The target is an MmcQ/YjbR family DNA-binding protein from an Actinomycetota bacterium.

Target sequence: MTASAADDEFWEAAAPLLERPGVTRSTMMGYPCLRLHGDFFASWDPHQHALVVKLDRKTVTALIEKGLGEPFAPSGRPFREWVSVQASARQSWPDRLDAAFDCAVERAATPSVKRAR

Starting antibody Fv, VH then VL: VH: QVQLQESGPGLVKPSETLSLTCTVSGYSESRIHFDGWIRQPPGKGLEWIGSILSEDMPSYNPSLKTRVTISVDTSKNQFSLKLSSVTAADTAVYYCARATDVIVGKTPDLLSGFDIWGQGTMVTVSS VL: QSALTQPPSASGSPGQSVTISCTGTSSDVGYYNYVSWYQQHPGKAPKLMIYEDSKRPSGVPDRFSGSKSGNTASLTVSGLQAEDEADYYCSSFIGFFVIVFGGGTKLTVL

Here is the predicted structure of the unmutated complex.
């Protein structure tokens, strides 16, 4: 029963974002996640007991250097725009989710050729 | 409907780099997809090589990760595989494949499986 | 890491049911590890038959069903037909974006 309780903590932290226009709950290969206008920006990794959020590279780097997050590297190579935040630091999750939402809004407002397809 | 087609040399010398391209054609409503490379040695099973969700989100089979690079060229609707330092053990049929967004109930979900496959291309590693 | 464990072969007569197992650990085939099943005829690319443990893509007949209990996923093919003779592979996400396949099962229709 403990694994489902961990999912509840993610959804509890995510609940304010679900009320925002364009935000939907979804799954990404079975993992609970959030999308803004269809693009993923946050997920729960139950194997690592961590929130995973998409932020800009400078913010990801800064959080890791300050010990406020860990590299997200599920196959050994860090994703440059994603950071992992352990459940032991879950009091910070609302702020991380707000930052990820803000980044997702900025990303949606600044389309690029590489994202056109 | 989306189609995938592998291309690249069918013969690669040992110690060199195997290089394949998957060309994506057809219409897709979703920008979200998970593009992968899977191989199958003759008479053997499927092995996941790696996948990519975006230009910066590749994920690789841990047994191959130091030799594998997957990249995307969105301007050409292509994604590619490079596998370095090949040996005879890398002889296989190589498939490109895509996991797509589907609507299940009220929300789209990125599938937990590859629903679109290329036809496969045989790559032989031989002197 | 390691390939998921499938029996190397399975068989049944036309009209019967066959179940193919796919076994891992709690890290491979557990509560959070969605399993998929692929059918592969000789010389052809694999075809997705089941995703998210038990869901069928459009166009896959309902005589193909999937389930998962403990650390074992199962594909059941009921009402066996000659065209079901193929190789079947399970796969699972064993970490975020990390995939493993089973070793494969050759299904023979007698």
């Amino acid at each position: 029963m403990t694994a489902s309780a961990a999912d509840d903590e993610f959804w509890e932290a995510a609940a304010p974002l679900l009320e925002r226009p364009g935000v939907t709950r979804s799954t990404m290969m079975g993992y609970p996640c959030l999308r803004l206008h269809g693009d993923f920006f946050a997920s729960w990794d139950p194997h690592q007991h961590a929130l995973v959020v998409k932020l800009d590279r400078k913010t990801v780097t800064a959080l890791i250097e300050k010990g406020l997050g860990e590299p997200f590297a599920p196959s050994g190579r860090p994703f440059r725009e994603w950071v992992s935040v352990q459940a032991s630091a879950r009091q910070s999750w609302p702020d991380r989710l707000d930052a990820a939402f803000d980044c997702a809004v900025e990303r949606a407002a600044t389309p690029s050729v590489k994202r056109a397809r | 409907q989306v189609q995938l087609q592998e291309s690249g040399p069918g013969l690669v010398k040992p110690s060199e780099t195997l290089s394949l391209t998957c060309t994506v054609s057809g219409y897709s409503e979703s920008r979200i997809h998970f593009d992968g490379w899977i191989r199958q040695p003759p008479g053997k099973g499927l092995e996941w090589i790696g996948s990519i969700l975006s230009e910066d989100m590749p994920s690789y089979n841990p047994s191959l990760k130091t030799r594998v690079t997957i990249s995307v060229d969105t301007s050409k609707n292509q994604f590619s595989l490079k596998l370095s330092s090949v040996t005879a053990a890398d002889t296989a049929v190589y498939y490109c494949a895509r996991a797509t967004d589907v609507i299940v109930g009220k929300t789209p979900d990125l599938l937990s499986g590859f629903d679109i496959w290329g036809q496969g291309t045989m790559v032989t590693v031989s002197s | 890491q390691s390939a998921l464990t499938q029996p190397p072969s399975a068989s049944g007569s036309p009209g019967q049911s066959v179940t193919i197992s796919c076994t891992g650990t709690s890290s491979d085939v557990g509560y959070y590890n969605y399993v998929s099943w692929y059918q592969q005829h000789p010389g052809k690319a694999p075809k997705l038959m089941i995703y998210e443990d038990s869901k069928r893509p459009s166009g896959v007949p309902d005589r193909f069903s999937g389930s998962k209990s403990g650390n074992t996923a199962s594909l059941t093919v009921s009402g066996l037909q000659a065209e079901d003779e193929a190789d079947y592979y399970c796969s699972s996400f064993i970490g975020f974006f990390v995939i493993v396949f089973g070793g494969g099962t050759k299904l023979t229709v007698l």

The structures and outcomes below all come from a prediction model, not from measurements, and real binding may differ. Numbering runs sequentially along each chain; H: and L: mark the binder's heavy and light chains, and residues without a prefix belong to the target.

## Trial 1: H:Leu110 and L:Asn33

What happens when a CDR-H3 leucine shrinks and a CDR-L1 asparagine turns aromatic, as H:L110V + L:N33Y? Predicted binding is weaker, so the starting design remains the template. H:Leu110 lies against Met28, Met29 and Phe40, and its backbone hydrogen-bonds with the backbones of Thr27 and Met29. H:Val110 keeps only its contact with Met29. L:Tyr33 does settle against Tyr31 and Pro46, where L:Asn33 has little to hold. The smaller valine probably covers less of the hydrophobic patch, though the two substitutions are not separated.

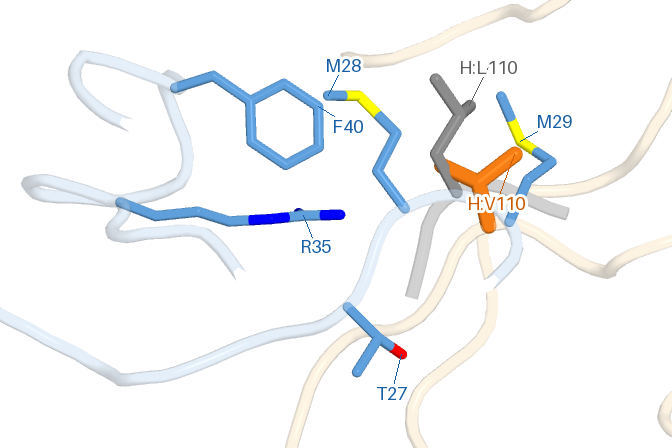
H:L110V near Thr27, Met28, Met29, Arg35 and Phe40, with the old side chain gray, the new one orange and the target's residues blue. The close-ups each come from a single predicted structure, whose polar contacts are dashed; the discussion ignores those that don't recur across predictions.

## Trial 2: H:Leu53 and H:Ser112

Do small changes in size matter in CDR-H2 and CDR-H3? With H:L53V + H:S112T, predicted binding is weaker, and the template is kept. H:Leu53 has only marginal contact with Met28 and Phe40, and H:Val53 has none that lasts. H:Ser112 rests against Met29, but H:Thr112 loses that contact. The backbone hydrogen bond between H:Leu110 and Met29 goes too. A looser fit around Met29 may be the reason; which substitution causes it is open.

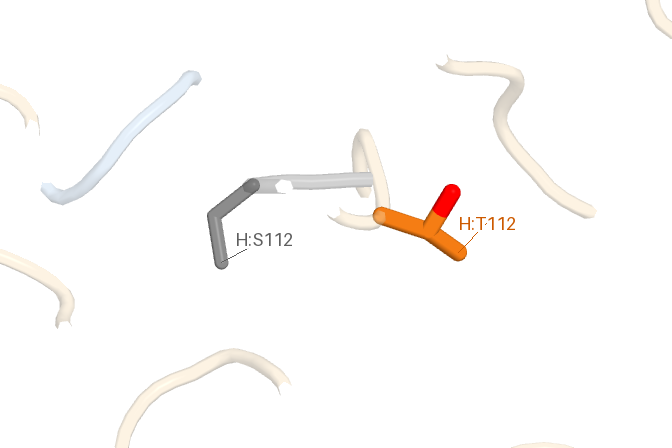
H:S112T, with the old binder laid onto the new pose and no target residue close enough to be drawn.

## Trial 3: H:Ser59 and H:Tyr60

Can longer or more polar side chains in CDR-H2 find new partners, as in H:S59Q + H:Y60H? They can, yet predicted binding is about the same and the template stands. H:Ser59 only grazes Ser75. H:Gln59 lies against Pro74, Ser75 and Phe79 and hydrogen-bonds to both the side chain and backbone of Ser75. H:His60 keeps the backbone hydrogen bond that H:Tyr60 makes to Ser75, and adds contact and a hydrogen bond with Arg77. Elsewhere, L:Tyr32 loses Ala3. The contacts do not explain why these additions bring no gain.

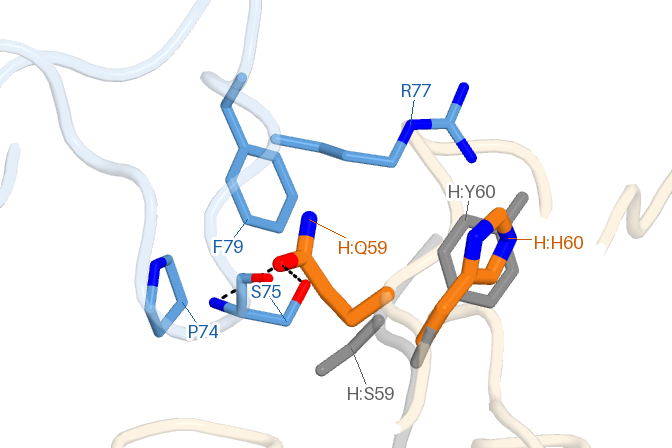
H:S59Q + H:Y60H beside Pro74, Ser75, Arg77 and Phe79.

## Trial 4: H:Glu55 and L:Gly95

How does the design respond to a reversed charge in CDR-H2 and a nonpolar side chain in CDR-L3? For H:E55R + L:G95L, predicted binding is essentially unchanged, so the template is not replaced. H:Glu55 sits only marginally near Lys114, and H:Arg55 finds no lasting partner. L:Gly95 lightly meets Tyr31 and His47; L:Leu95 lies more firmly against His47. Both positions have weak contacts in the template, which may be why so little changes.

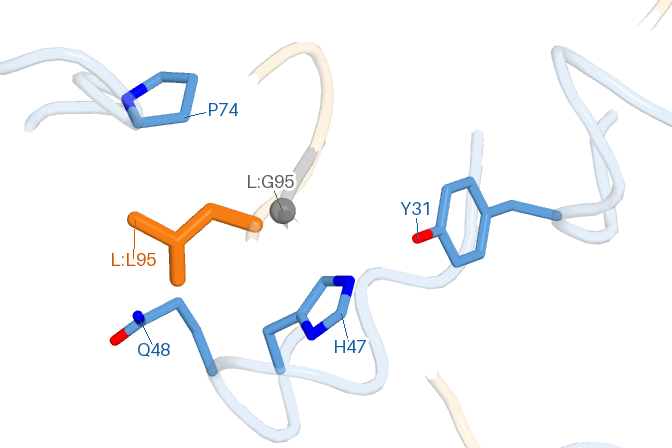
L:G95L near Tyr31, His47, Gln48 and Pro74.

## Trial 5: H:Asp109 and L:Tyr31

What if an acidic residue in CDR-H3 becomes histidine while CDR-L1 gains a lysine? H:D109H + L:Y31K gives stronger predicted binding and becomes the new template. H:Asp109 hydrogen-bonds to Ser26 and to both the side chain and backbone of Thr27. H:His109 keeps the hydrogen bonds to Thr27 and lies against both residues. L:Lys31 makes only slight contact with Ser4, where L:Tyr31 has no partner, while L:Tyr32 gains a backbone hydrogen bond to His47. Removing the aspartate's negative charge may help, but the contacts do not settle it, and the substitutions came together.

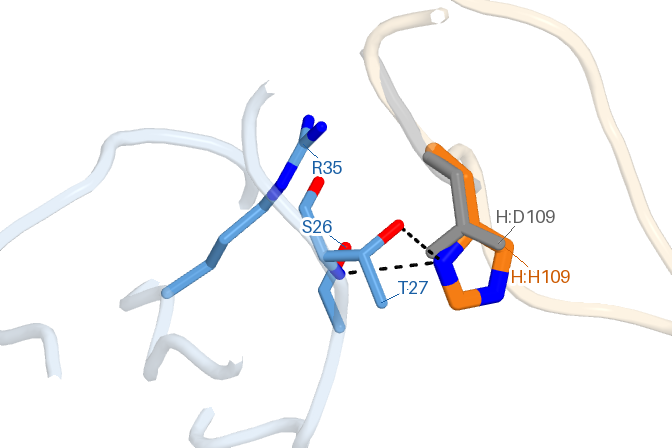
H:D109H beside Ser26, Thr27 and Arg35.

## Trial 6: H:Arg31, H:Ile32, H:Asp56 and L:Phe96

Can the interface absorb H:R31N + H:I32T + H:D56L + L:F96R? Predicted binding is much weaker, and the template stays. In it, H:Arg31 hydrogen-bonds to the backbone of His37 and forms a salt bridge with Asp39. H:Ile32 covers Phe40, H:Asp56 sits near the like-charged Glu81, and L:Phe96 lies among Met28, Tyr31, Ser43, Asp45 and Phe72. The model finds no dependable placement for the edited binder, so its new contacts cannot be read. A charged arginine probably suits the largely hydrophobic surroundings of L:Phe96 poorly, but no single substitution can be blamed.

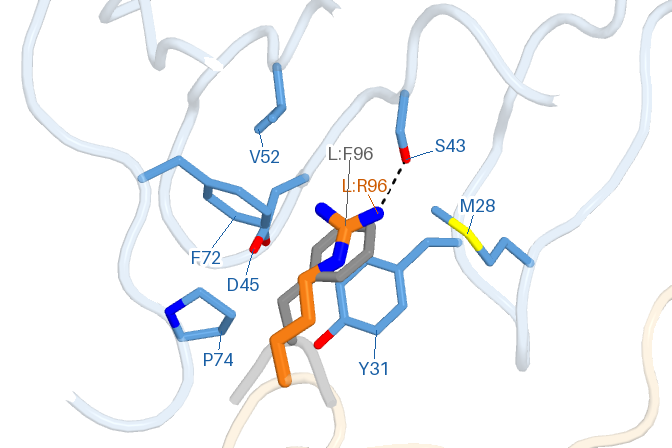
L:F96R near Met28, Tyr31, Ser43, Asp45, Val52, Phe72 and Pro74.

## Trial 7: H:Ile32 and H:Asp101

Would another aliphatic side chain in CDR-H1 and a large aromatic one in CDR-H3 serve as well? H:I32L + H:D101W makes predicted binding much weaker, leaving the template in place. There, H:Ile32 lies against Phe40 and H:Asp101 forms a salt bridge with Arg35. Again the predicted arrangement is too uncertain to say what the new residues touch. Tryptophan has no charge to pair with Arg35, a likely part of the loss, although H:I32L could contribute.

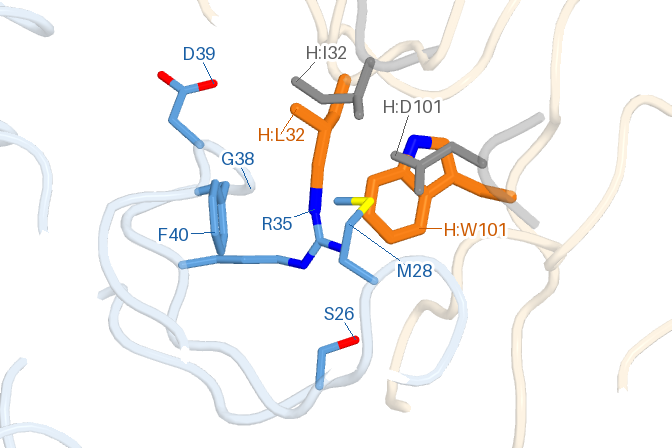
H:I32L + H:D101W near Ser26, Met28, Arg35, Gly38, Asp39 and Phe40.

## Trial 8: H:Met57 and L:Gly95

What does a charge in CDR-H2, paired with one in CDR-L3, bring? With H:M57E + L:G95R, predicted binding is stronger, and this design becomes the template. H:Met57 lies against Phe79 and Trp82; H:Glu57 keeps Phe79 and forms a salt bridge with Arg80. H:Asp56 moves away from Glu81 and gains contact and a hydrogen bond with Trp82. L:Arg95 makes only light contact with His47, Gln48 and Pro74. The opposite charges of H:Glu57 and Arg80 offer a likely reason, though L:G95R is not tested apart.

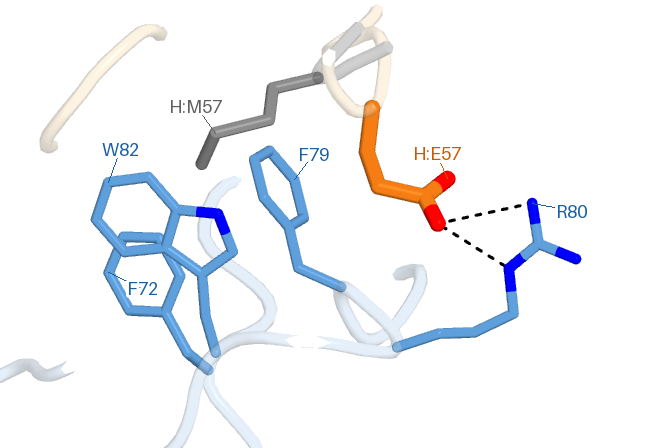
H:M57E near Phe72, Phe79, Arg80 and Trp82.

## Trial 9: H:Glu55, H:Pro108, H:Leu110 and L:Tyr32

How much change can CDR-H3 take at its centre? H:E55Y + H:P108E + H:L110Y + L:Y32M leaves predicted binding weaker, and the template is retained. H:Pro108 makes a backbone hydrogen bond to Ser26 and covers Arg35, whereas H:Glu108 holds neither. H:Tyr110 touches Thr27 but gives up Met28, Met29, Phe40 and the backbone hydrogen bonds of H:Leu110. L:Met32 loses Pro46 and the backbone hydrogen bonds to Tyr31 and His47. H:Tyr55 only brushes Arg115. New contacts appear, including L:Glu52 with Thr27, but tyrosine's larger, more polar side chain may fit the patch under H:Leu110 poorly. The four effects cannot be divided.

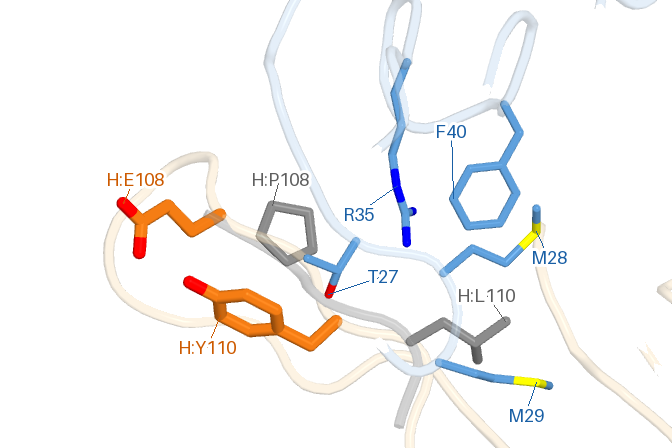
H:L110Y + H:P108E near Thr27, Met28, Met29, Arg35 and Phe40.

## Trial 10: L:Phe93 and L:Phe97

Is one aromatic residue as good as another in CDR-L3? For L:F93W + L:F97Y, predicted binding is much weaker, so the template does not change. L:Trp93 still lies against Met29, as L:Phe93 does. L:Tyr97 retains Met28, Phe72 and Phe79 and gains Pro74, but loses Met29 and Trp82. H:Asp56 also loses its contact with Trp82, and H:Arg31 comes near the like-charged Arg115. Tyrosine's added polarity may be unwelcome among these hydrophobic residues, yet the surviving contacts do not explain so large a drop.

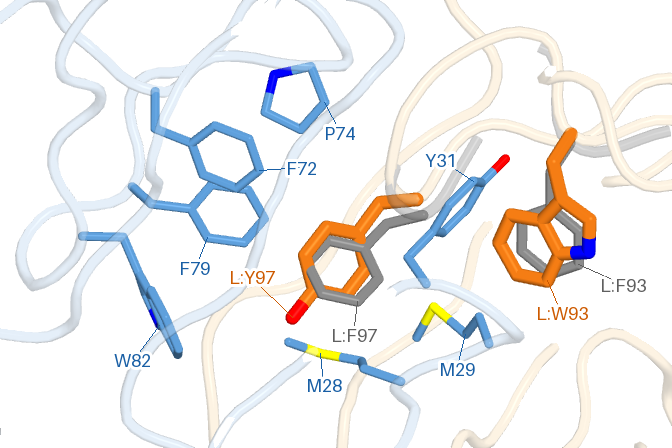
L:F97Y + L:F93W near Met28, Met29, Tyr31, Phe72, Pro74, Phe79 and Trp82.

## Trial 11: H:His33, H:Pro58, L:Ile94 and L:Phe96

Can a flexible nonpolar side chain replace a CDR-L3 phenylalanine while three quieter positions also change? H:H33Y + H:P58L + L:I94V + L:F96M yields stronger predicted binding and supplies the new template. L:Met96 keeps Tyr31, Asp45 and Phe72 but gives up Met28, Ser43 and Trp44. Position H:33 has no lasting target contact before or after. H:Leu58 lightly meets Arg77 and Phe79, and L:Val94 stays at the edge of His47. H:Glu57 gains a hydrogen bond to the backbone of Glu81, despite their like charges, while H:Asp56 loses Trp82. The contacts do not explain the gain, and no substitution can claim it alone.

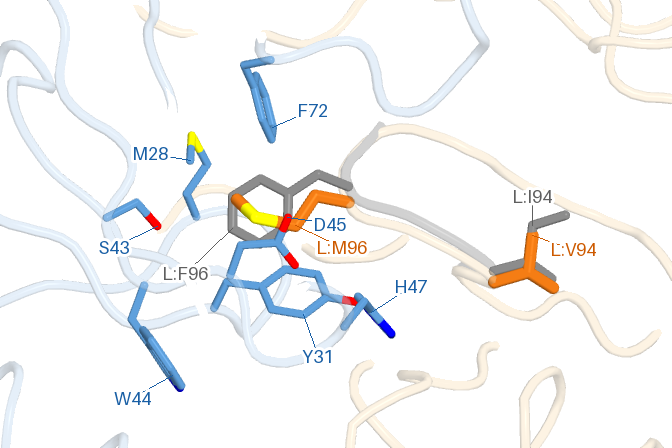
L:F96M + L:I94V near Met28, Tyr31, Ser43, Trp44, Asp45, His47 and Phe72.

## Trial 12: H:Ile32 and H:Ser59

Does CDR-H1 accept a proline if CDR-H2 gains an arginine? With H:I32P + H:S59R, predicted binding is much weaker, and the template holds. This is not a simple loss of contact: H:Pro32 still covers Phe40 and adds Arg35, while H:Arg59 lies against Phe79. However, H:Arg31 loses its hydrogen bond to the backbone of His37, and H:Glu57 loses its own to the backbone of Glu81. These losses may contribute, but they do not clearly account for the size of the drop.

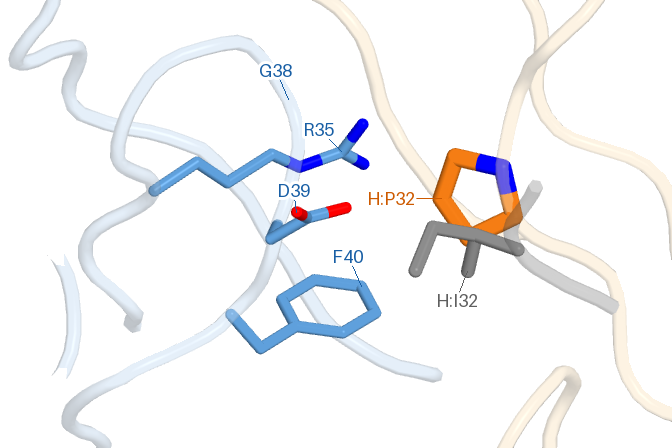
H:I32P near Arg35, Gly38, Asp39 and Phe40.

## Trial 13: H:His109 and L:Tyr32

Does the histidine in CDR-H3 need its hydrogen bonds? H:H109T + L:Y32W leaves predicted binding about the same, so the template remains. H:His109 touches Ser26 and Thr27 and hydrogen-bonds to Thr27; H:Thr109 merely skims Thr27 and Arg35. L:Trp32 preserves the backbone hydrogen bonds to Tyr31 and His47 and the contact with Pro46. Losing the histidine's contacts therefore carries no visible net cost here, though the tryptophan could be masking one.

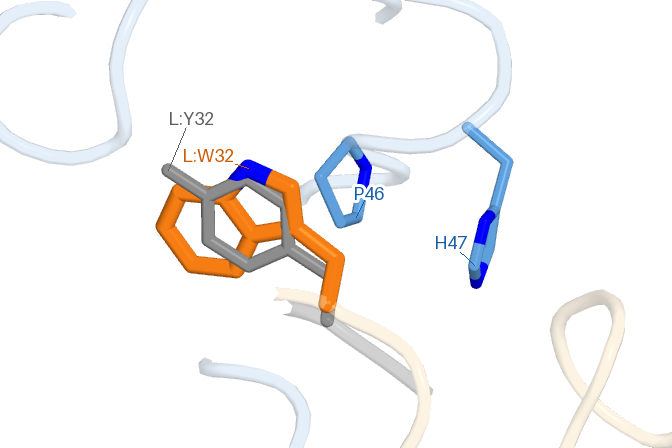
L:Y32W beside Pro46 and His47.

## Trial 14: H:Arg31 and H:Asp56

What if the charge at H:31 is reversed and the acid at H:56 becomes aromatic? Predicted binding with H:R31E + H:D56Y is level with the template, which is kept. H:Arg31 gives up its salt bridge with Asp39 and its hydrogen bond to the backbone of His37, but H:Glu31 forms a salt bridge with Arg115. H:Asp56 pairs with Lys54 while sitting near like-charged Glu81. H:Tyr56 instead lies against Arg80 and shares a backbone-to-backbone hydrogen bond with it. The new partners may offset the old ones.

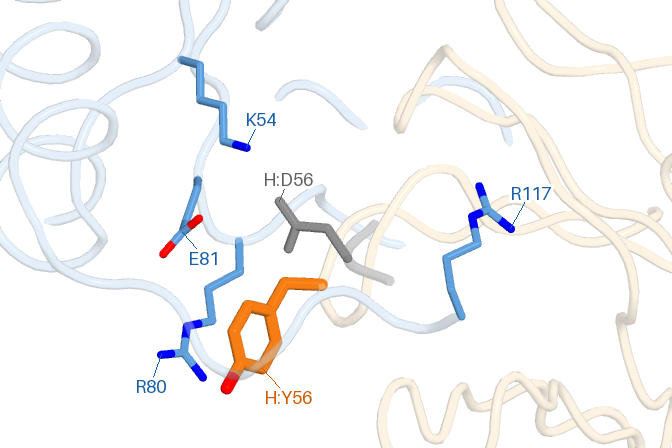
H:D56Y near Lys54, Arg80, Glu81 and Arg117.

## Trial 15: H:Leu53, H:Leu111, L:Tyr32 and L:Phe93

How tolerant are the positions around the central contacts? Under H:L53V + H:L111M + L:Y32L + L:F93H, predicted binding hardly moves, and the template is unchanged. H:Val53 lies against Phe79 and Trp82, and H:Met111 has the same slight contact with Met29 as H:Leu111. L:Leu32 retains the backbone hydrogen bonds to Tyr31 and His47 and the contact with Pro46, adding His47. L:His93 keeps Met29 but loses Tyr31. Most contacts survive, which fits the small effect, although gains and losses could be cancelling.

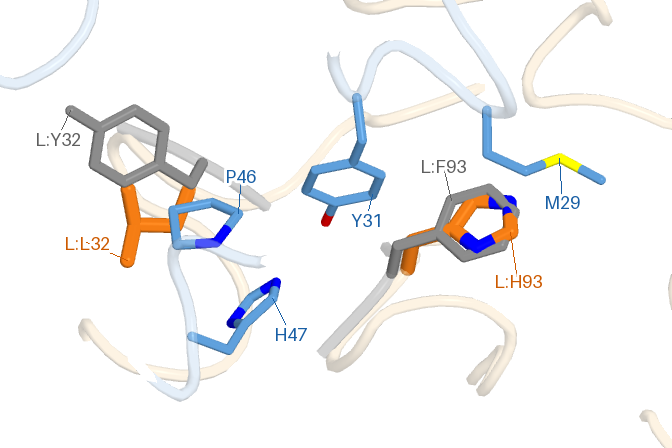
L:Y32L + L:F93H near Met29, Tyr31, Pro46 and His47.

## Trial 16: H:Arg31 and L:Phe97

What is left if CDR-L3 loses a large side chain and H:Arg31 loses its charge? H:R31Y + L:F97G makes predicted binding much weaker, so the template stays. L:Phe97 lies among Met28, Met29, Phe72, Pro74 and Phe79; L:Gly97 only grazes Met29. H:Tyr31 finds no lasting partner in place of Asp39 and His37. The binder shifts on the target, and H:Ile32 loses Phe40. Glycine has no side chain to fill the hydrophobic site, a likely reason, but H:R31Y may add to the damage.

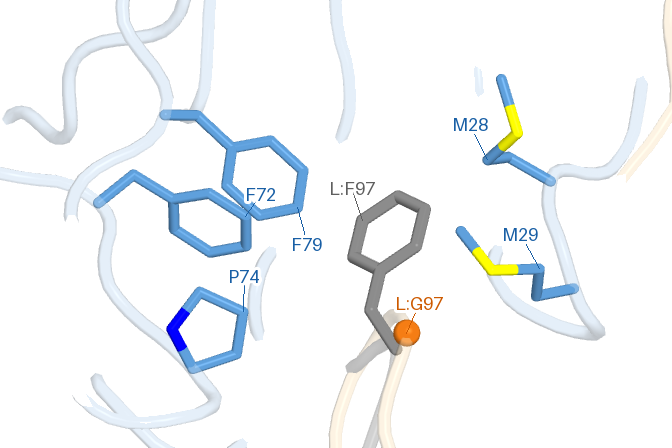
L:F97G near Met28, Met29, Phe72, Pro74 and Phe79.

## Trial 17: H:Glu57, H:His109, L:Arg95 and L:Met96

What happens when four positions return to their starting residues, through H:E57M + H:H109D + L:R95G + L:M96F? Predicted binding is much weaker, and the template is kept. H:Met57 still covers Phe79 and Trp82 but loses Arg80 and the hydrogen bonds to the backbones of Arg80 and Glu81. H:Asp109 continues to hydrogen-bond with Ser26 and Thr27. L:Gly95 has only slight contact with His47, while L:Phe96 regains Met28, Ser43 and Pro74. Losing the negative charge beside Arg80 probably hurts, but the four reversals cannot be ranked.

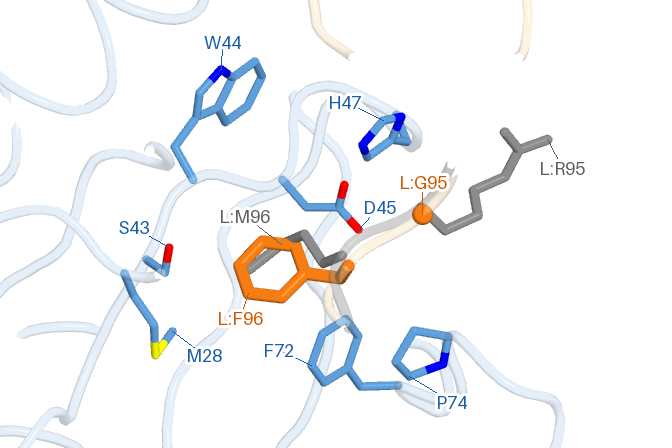
L:M96F + L:R95G near Met28, Ser43, Trp44, Asp45, His47, Phe72 and Pro74.

## The best design

The best design is the template set in trial 11. It carries H:H33Y + H:M57E + H:P58L + H:D109H + L:Y31K + L:I94V + L:G95R + L:F96M, and its predicted binding is much stronger than the starting design's.

Best design, VH then VL: VH: QVQLQESGPGLVKPSETLSLTCTVSGYSESRIYFDGWIRQPPGKGLEWIGSILSEDELSYNPSLKTRVTISVDTSKNQFSLKLSSVTAADTAVYYCARATDVIVGKTPHLLSGFDIWGQGTMVTVSS VL: QSALTQPPSASGSPGQSVTISCTGTSSDVGKYNYVSWYQQHPGKAPKLMIYEDSKRPSGVPDRFSGSKSGNTASLTVSGLQAEDEADYYCSSFVRMFVIVFGGGTKLTVL

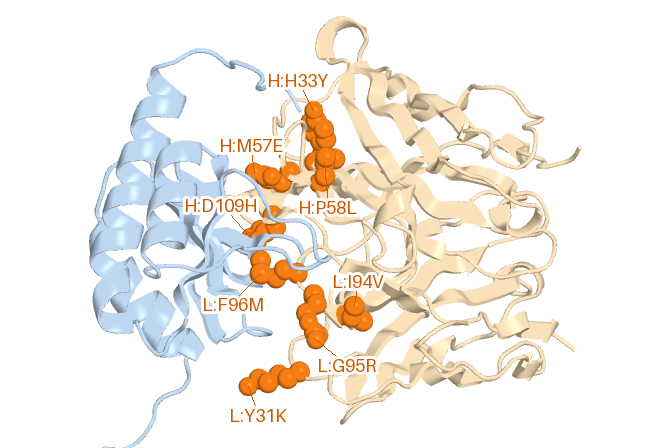
The whole complex, with the target pale blue, the binder pale orange and the side chains that differ from the start shown as orange spheres.

## What this target wants from a binder

The predictions favor a hydrophobic centre flanked by matched charges. L:Phe97 belongs among Met28, Met29, Phe72 and Phe79; both trials that replace it, with tyrosine or glycine, fare much worse, though each has a companion substitution. H:Leu110 suits Met28, Met29 and Phe40 better than valine or tyrosine appears to, and H:Ile32 over Phe40 is best left alone. At L:96 a nonpolar side chain is favored, perhaps methionine over phenylalanine, while arginine is a poor prospect.

Around that centre, the predictions favor an acid at H:57 facing Arg80 and an acid at H:101 facing Arg35. H:31 seems to want a charge with a partner: arginine beside Asp39, or possibly glutamate beside Arg115. At H:109, histidine or threonine looks preferable to aspartate. L:32 tolerates tryptophan or leucine when its backbone hydrogen bonds survive.

Avoid polar or missing side chains in the hydrophobic centre, and charges without partners. Extra contacts alone are a weak guide: H:59 and H:60 gain them without benefit, and L:96 gives some up in a design that improves. Because every trial combines substitutions, these remain preferences to test one at a time.